# Mutating a nanobody against a Pseudomonas DUF596 protein

The target is a DUF596 domain-containing protein from Pseudomonas.

Target sequence: MNTINDDLYNLILESAYGFDTGSLWLSILNEFPDESLDNRKEIFLDVMSRLLKEGKARLALQVYLEGSTDDQINQFRDAWPQWDDIDEDTFWVRKDGVACTPGGLVWVYENGAEVWT

Starting nanobody, numbered sequentially along the chain: QVQLVESGGGLVQAGGTLKLSCAASGSISNALLTAWYRQAPGKQRELVASIYADRNTEYADSVKGRFTISKDNAENTLYLRMNSLKPEDTAVYYCKAVLHYGRRLVAYWGQGTQVTVSS

This is the structural model for those sequences.
């Protein structure tokens, strides 16, 4: 199931809210231990899409990403690394000199503050 | 920066027991993940056991029932108790901690400790 209910969504965000995409990935990896990596990838993308559509987060790489929510999510889908090339626990966590994601999370708080990760 | 130092490795007979320690130079009480990995000669590094957010513990199928991971937050130390050791457990064992540095997730690795299980 690629769309998750509100309770699971909120549980994922308990550890990931305010942190980078790697924290979001690790939260999903650990809350769905029986899912394949491909299914966990789709859950990750659905959660990100929901965050963007609800205005809780934006994506940025030096500057904010442009395009629709779907365009931005497809950048992650298109750039997704081979499973053998990443650390399974910390997905796209930077090693020295390696830029991994199309964009990082910028959290949008209720007071209007935008906090770049 | 957190430094991780493994100890407790050595030579042991099949069926024996070892307890590995991983001492951290800083707090790991808030680590999102702490884990033991191992790498045998000619093989890729593999997960042995992990603790996610001090609540979810996972083990590789090959070690379930024989190995126990634990973390002592007051001592900033991760442990791996290894019972009923087999020659196939021979490997360099690495400690890993995944922590937030600011709002980013950063992985730290130890340099490893050798475990050799003789038949």
């Amino acid at each position: 199931m690629n769309t998750i209910n509100d309770d699971l969504y909120n549980l994922i965000l308990e550890s990931a809210y305010g942190f980078d995409t790697g924290s979001l990935w690790l939260s999903i990896l650990n809350e769905f231990p029986d899912e394949s990596l491909d299914n966990r990838k789709e859950i990750f993308l659905d959660v990100m899409s929901r965050l963007l559509k609800e205005g809780k987060a934006r994506l940025a790489l030096q500057v904010y990403l442009e395009g629709s929510t779907d365009d931005q999510i497809n950048q992650f889908r298109d750039a997704w690394p081979q499973w053998d090339d990443i650390d399974e626990d910390t997905f796209w966590v930077r090693k020295d000199g390696v830029a991994c994601t199309p964009g990082g999370l910028v959290w949008v708080y209720e007071n209007g503050a935008e906090v770049w990760t | 920066q957190v430094q991780l130092v493994e100890s407790g490795g050595g030579l042991v007979q099949a069926g024996g027991t070892l307890k590995l320690s991983c001492a951290a130079s800083g707090s790991i009480s808030n680590a999102l993940l702490t884990a033991w990995y191992r790498q045998a000669p000619g093989k890729q590094r593999e997960l042995v056991a992990s603790i996610y957010a001090d609540r979810n513990t996972e083990y590789a199928d090959s070690v379930k029932g024989r190995f126990t991971i634990s973390k002592d937050n007051a001592e900033n130390t991760l442990y791996l108790r290894m019972n009923s050791l087999k020659p196939e457990d021979t490997a360099v064992y690495y400690c890993k901690a995944v922590l937030h540095y600011g709002r980013r997730l950063v992985a730290y690795w130890g340099q490893g400790t050798q475990v050799t299980v003789s038949s």

All structures and effects on binding are a prediction model's estimates, and none was measured.

## Y52->N/K96->R/R103->S

Predicted binding was reduced by Y52->N/K96->R/R103->S, and the starting nanobody remained the parent. In the parent, CDR2's Y52 lay against target L26 and N30, while CDR3's K96 formed salt bridges with target D87 and D89. R103, also in CDR3, rested on target F19, V115 and T117 and hydrogen-bonded to the G18 backbone. The variant could not be placed reliably, though shortening two large interface side chains was a plausible cost.

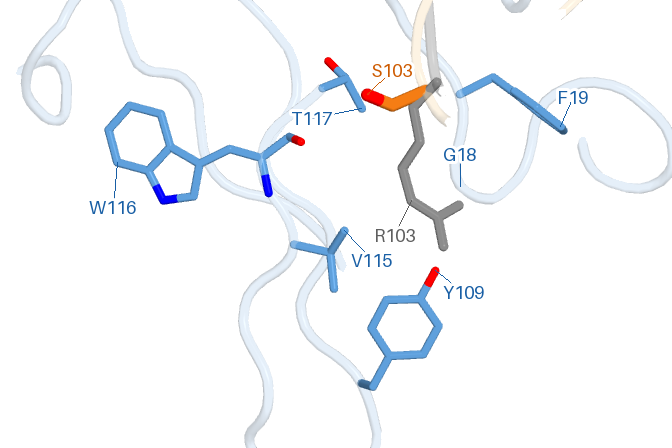
R103->S near target G18, F19, V115 and T117, overlaid on the parent's pose, with the old side chain gray, the new one orange and target residues blue. These views use one predicted model apiece and draw its polar contacts as dashes; some don't hold up in repeat predictions, and the text doesn't count them.

## Y52->R/G102->D

Y52->R/G102->D gave a poorer predicted binder, with no dependable pose. Arginine replaced the ring covering target L26, and aspartate replaced a CDR3 glycine that grazed target F19. Either charge may have been unwelcome beside those hydrophobic residues.

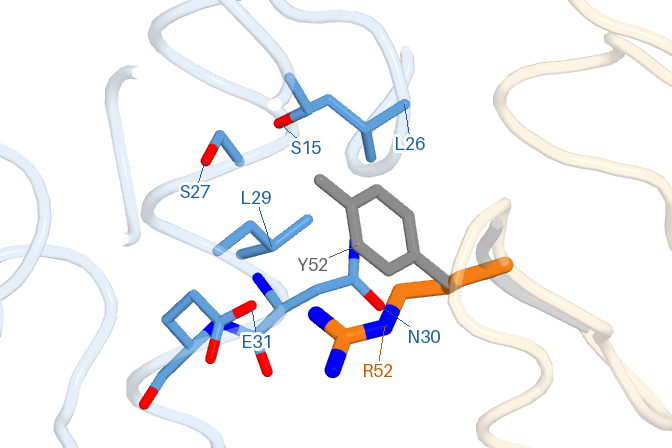
Y52->R overlaid on the parent's pose, near target L26, L29 and N30.

## D54->N/E58->N

With the CDR2 mutations D54->N/E58->N, the modelled interaction got stronger, and this variant became the parent. D54 had made no consistent contact, whereas N54 lay against target N30 and hydrogen-bonded to it. Position 58 went from brushing target P33 to brushing E88.

In the framework, Y37 gained contact with target D87 and L47 with E88, while R45 took over the D87 salt bridge from K96. Removing negative charge probably suited this acidic target, but neither mutation was tested alone.

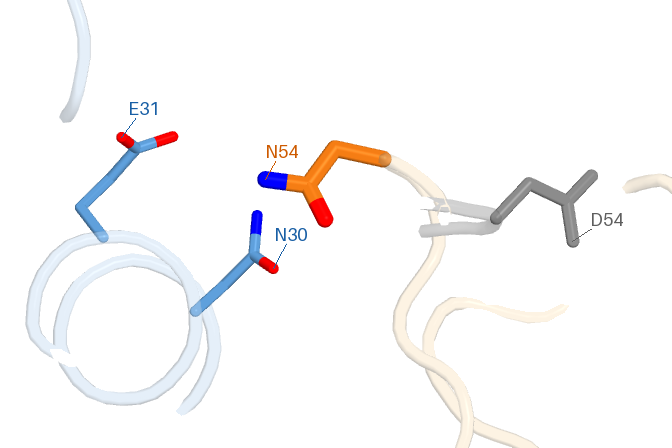
D54->N beside target N30 and E31, with the old binder overlaid on the new pose.

## L33->M/A35->D/N54->R

L33->M/A35->D/N54->R was predicted to be strongly deleterious. In the parent's CDR1, L33 sat against target L26 and D89, and A35 just reached D89. An aspartate there could have repelled D89, and arginine may not have reproduced N54's hydrogen bond to target N30. No trustworthy pose emerged to test either idea.

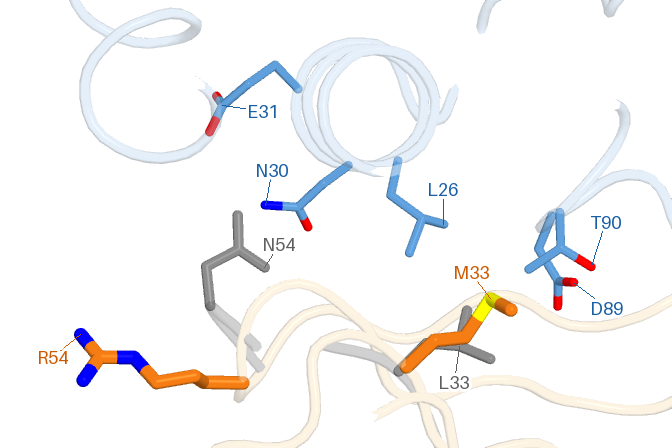
L33->M and N54->R overlaid on the parent's pose, near target L26, N30 and D89.

## N54->Y/G102->M

The variant N54->Y/G102->M was far inferior by the score, and its placement was uncertain. Tyrosine replaced the small amide bonded to target N30, and methionine added a side chain near target F19. Crowding at either site, or the loss of glycine's flexibility in CDR3, could have been responsible.

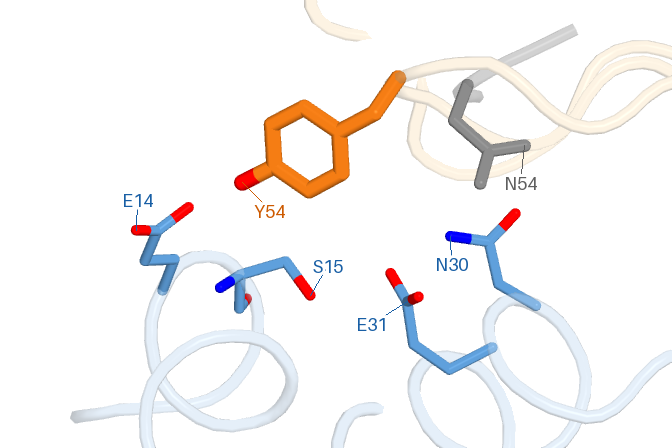
N54->Y with target E14, S15, N30 and E31.

## L33->G

On its own, L33->G greatly reduced predicted binding and left no reliable pose. Glycine removed the side chain that had bridged target L26 and D89. That probably left a hollow in the interface, and may also have loosened CDR1.

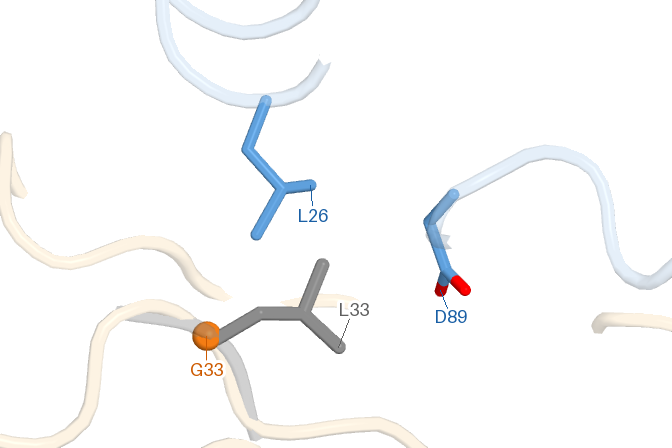
L33->G overlaid on the parent's pose, beside target L26 and D89.

## Y52->F

Y52->F improved predicted binding and was carried forward into the parent. Phenylalanine covered target L26, L29 and N30, just as tyrosine had in the parent, although the binder's N54 drew back from N30. The hydroxyl had made no hydrogen bond to the target, so removing it may have spared the cost of burying a polar group beside leucines.

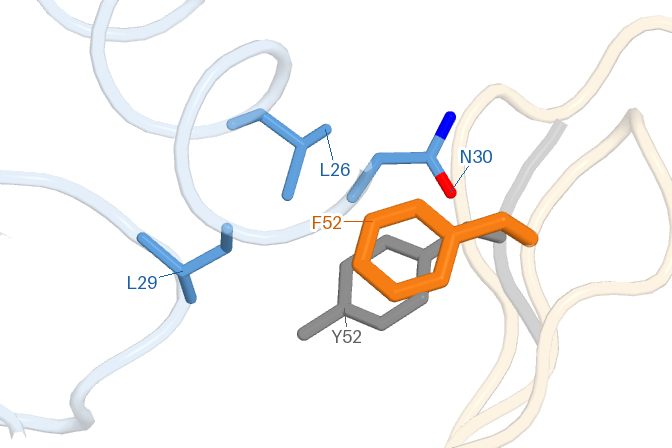
Y52->F against target L26, L29 and N30.

## A53->S/T57->I

The modelled interaction became much weaker with A53->S/T57->I. Neither CDR2 position consistently touched the target before or after, yet the pose shifted. Binder Y37 left target D87 and switched its hydrogen bond from D89 to E88, and L33 lost D89. F52 gained target S27 and R55 paired with E31, apparently without making up the difference.

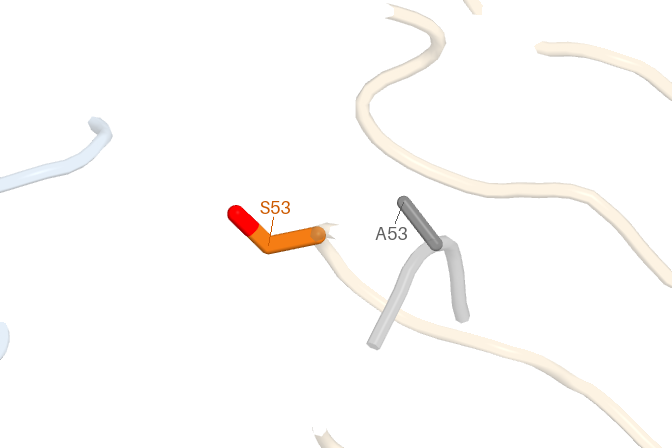
A53->S, with no target residue near enough to draw.

## A53->S

A53->S alone also gave a much poorer predicted binder. Serine, like alanine, stayed clear of the target, but hydrogen bonds disappeared between binder N56 and target N30 and between binder R103 and target Y109. The added hydroxyl may have disturbed CDR2 and changed how the nanobody sat.

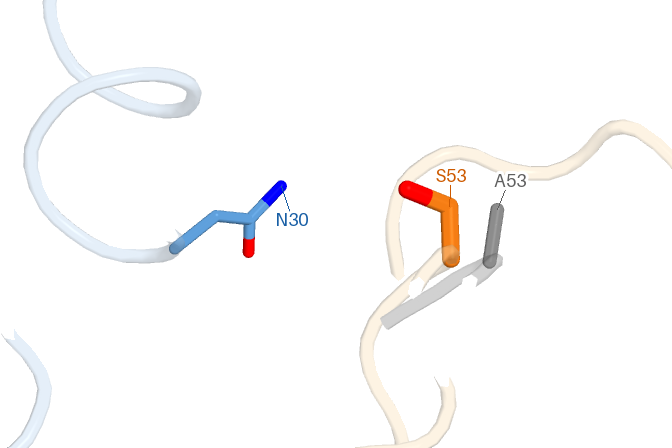
A53->S near target N30.

## T57->I

Predicted binding fell sharply with T57->I alone. Neither side chain engaged the target, and the contacts offered no explanation.

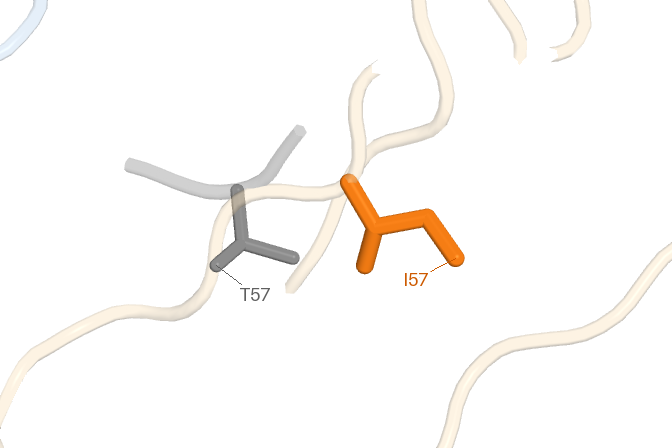
T57->I, with no target residue within drawing range.

## L32->M/R104->L/L105->N

L32->M/R104->L/L105->N scored far below the parent and could not be positioned with confidence. In the parent, CDR1's L32 contacted target L26, and CDR3's R104 skimmed D20 and T117. L105 lay on target G22 and L26, with its backbone hydrogen-bonded to D20. A polar asparagine seemed ill suited to that hydrophobic spot, though its effect was not isolated.

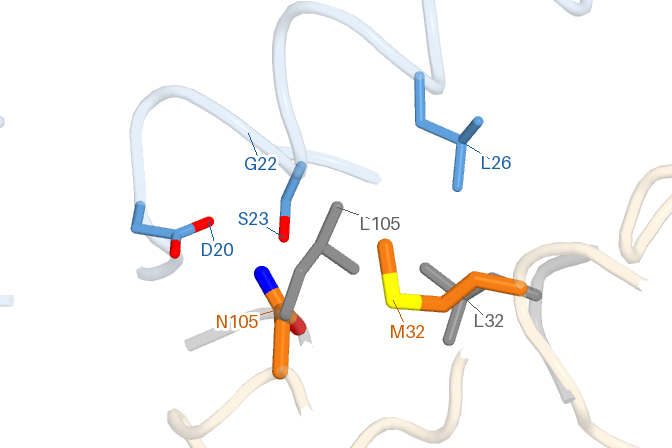
L105->N and L32->M overlaid on the parent's pose, near target D20, G22, S23 and L26.

## F52->R/G102->R/L105->I

F52->R/G102->R/L105->I weakened the modelled interaction considerably. R52 kept only L29 of phenylalanine's target partners and came close to the like charge of target R40, while R102 found no lasting contact. I105 retained the backbone bond to target D20 and the G22 contact, but traded L26 for S23.

Binder L33 also lost L26, Y37 lost its hydrogen bond to D89, and the D87 salt bridge passed from R45 back to K96. Uncovering target L26 probably contributed to the decline.

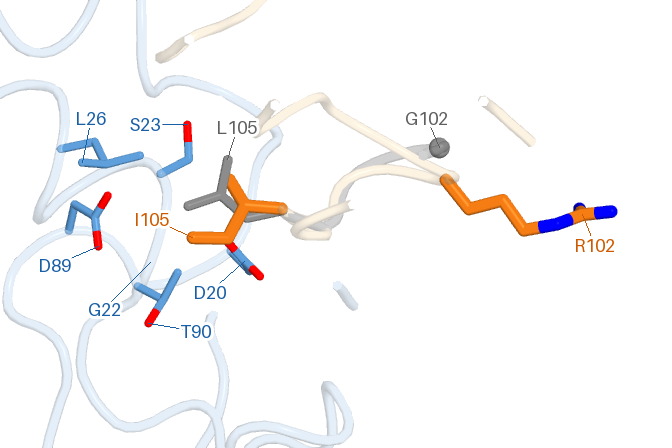
L105->I and G102->R with target D20, G22, S23, L26, D89 and T90.

## R103->K

R103->K was predicted to be highly deleterious. Lysine kept the backbone pairing with target D20 and still lay on V115 and T117, but lost F19 and the hydrogen bonds to Y109 and the G18 backbone. Since the charge was unchanged, arginine's broad guanidinium group, which can donate hydrogen bonds in several directions, was probably what mattered.

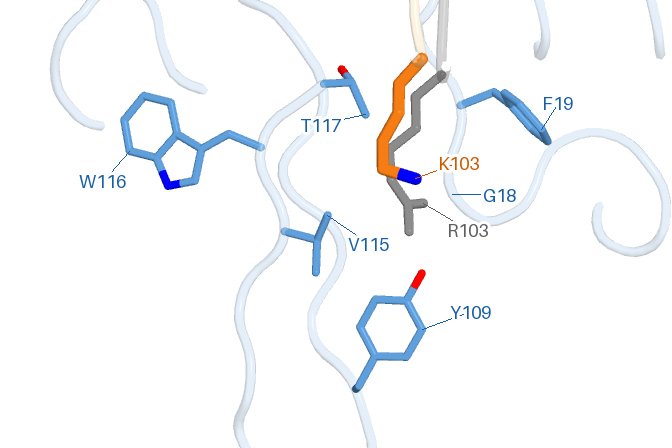
R103->K among target G18, F19, Y109, V115 and T117.

## L99->R/R104->G

The CDR3 variant L99->R/R104->G was a far poorer predicted binder. Position 99 stayed off the target with either residue, and position 104 went from grazing target D20 and T117 to grazing only D20. Its neighbours lost more: R103's hydrogen bond to target Y109 and L105's backbone bond to D20. Glycine may have loosened the loop, although a role for R99 could not be excluded.

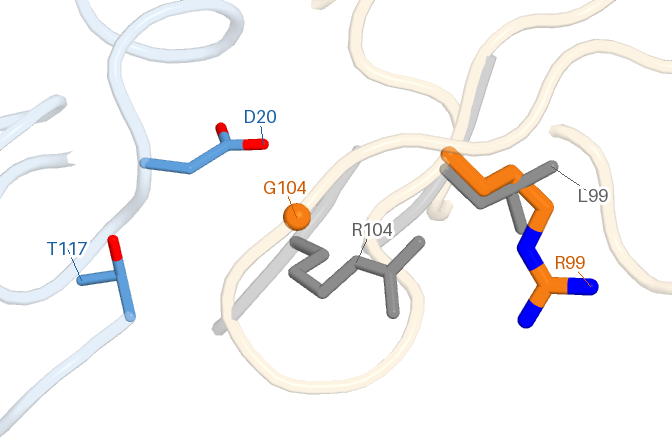
R104->G and L99->R with target D20 and T117.

## F52->L/N54->I/H100->W

Predicted binding was greatly reduced by F52->L/N54->I/H100->W, which yielded no credible pose. In the parent, CDR3's H100 leaned on target F19 and hydrogen-bonded to S23, an arrangement that bulky tryptophan might not have preserved. Leucine also offered less surface than F52 to target L26 and L29, and isoleucine put a nonpolar group beside target N30.

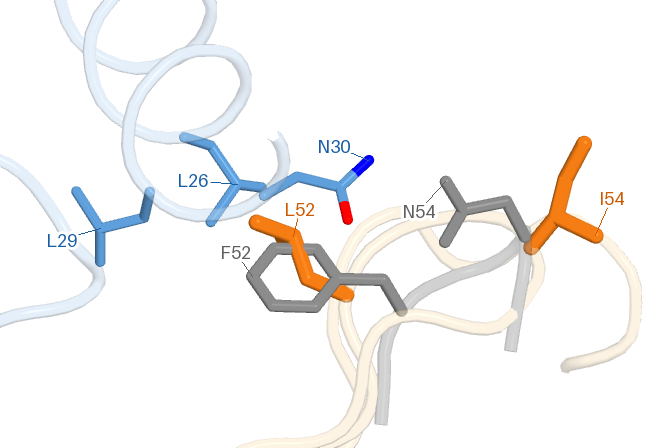
F52->L and N54->I overlaid on the parent's pose, near target L26, L29 and N30.

## L32->I/R103->K

L32->I/R103->K was inferior by the score, though less so than R103->K alone. I32 kept leucine's contact with target L26, but neighbouring L33 lost it. K103 reached target F19 this time, yet again lacked the hydrogen bonds to G18 and Y109, supporting the idea that those bonds made arginine preferable.

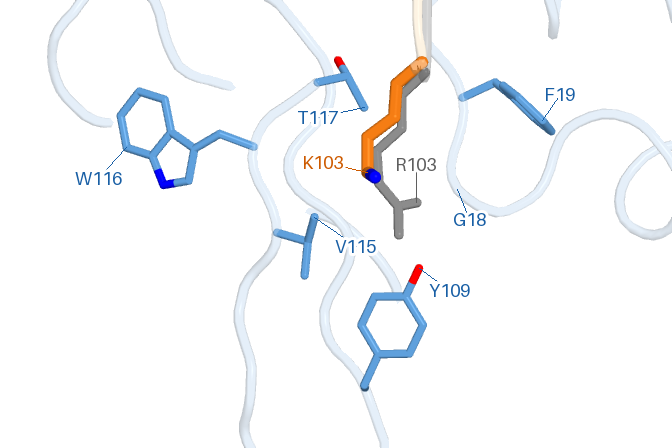
R103->K near target G18, F19, Y109, V115 and T117.

## T34->V/T57->I/V98->L

T34->V/T57->I/V98->L gave a better predicted binder and became the new parent. Position 34 in CDR1 and position 57 in CDR2 remained without steady target contacts. In CDR3, V98 had touched target T90, whereas the longer L98 reached L26 and D89.

Extra hydrophobic cover for L26 was a plausible benefit, but V98->L was not tested alone. T57->I had been strongly deleterious by itself, so either its effect depended on context or the other mutations outweighed it.

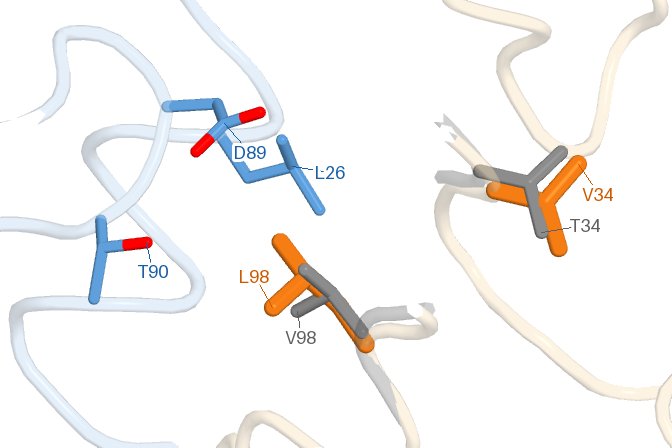
V98->L and T34->V with target L26, D89 and T90.

## N30->D

The binder mutation N30->D, in CDR1, reduced predicted binding, and the parent was kept. Neither residue made a consistent target contact. Added negative charge may have been unfavourable toward an acidic partner, but the contacts did not reveal a cause.

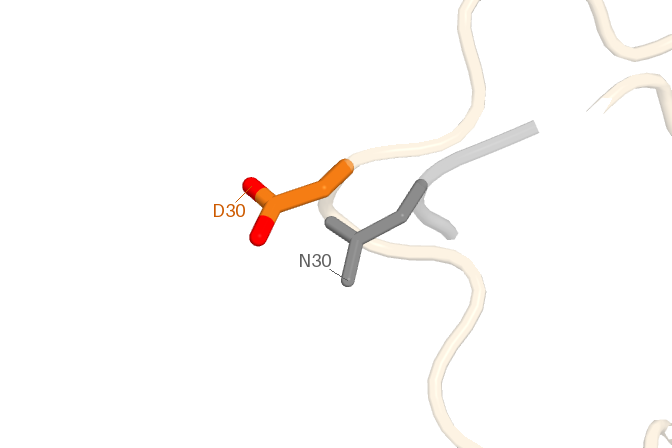
Binder N30->D, with no target residue close enough to show.

## The overall best design

The best design carried T34->V/Y52->F/D54->N/T57->I/E58->N/V98->L. It was far superior to the start by the score, and its interface was modelled with confidence.

Final sequence: QVQLVESGGGLVQAGGTLKLSCAASGSISNALLVAWYRQAPGKQRELVASIFANRNINYADSVKGRFTISKDNAENTLYLRMNSLKPEDTAVYYCKALLHYGRRLVAYWGQGTQVTVSS

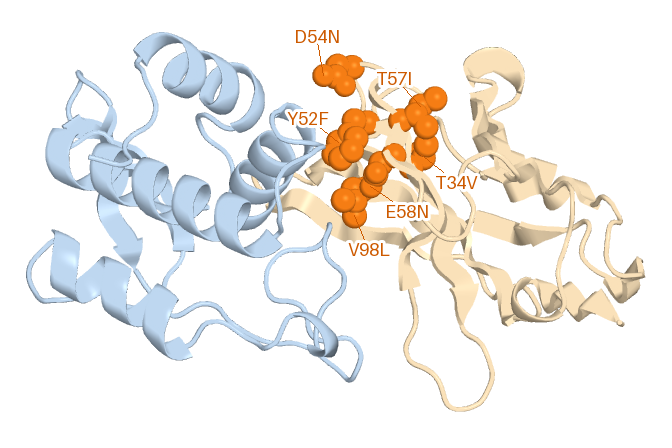
The final complex, with the target pale blue, the binder pale orange and side chains that differ from the start shown as orange spheres.

## What this target wants from a binder

The predictions favoured a hydrophobic cluster around target L26, built from binder L32, L33, F52, L98 and L105. Phenylalanine did better than tyrosine at position 52. Nearby, the neutral amides of binder N54 and N56 hydrogen-bonded to target N30.

Around target F19, the predictions favoured keeping CDR3's H100, bonded to S23, and especially R103, bonded to G18 and Y109, where lysine was an inadequate substitute. The backbones of R103 and L105 held target D20.

The target's acidic loop was met by positive charges and hydrogen-bond donors: binder R45 paired with D87, K96 and Y37 engaged D89, and framework Q44 bonded to the D84 backbone and K95. Binder L47 lay against target E88.

The predictions argued against glycine at binder position 33, serine at 53 and aspartate at 30. Less certainly, since the mutations came in combinations, they disfavoured arginine at 52, bulky residues at 54, and replacing G102 or R104. Even positions with little or no target contact could be costly to change.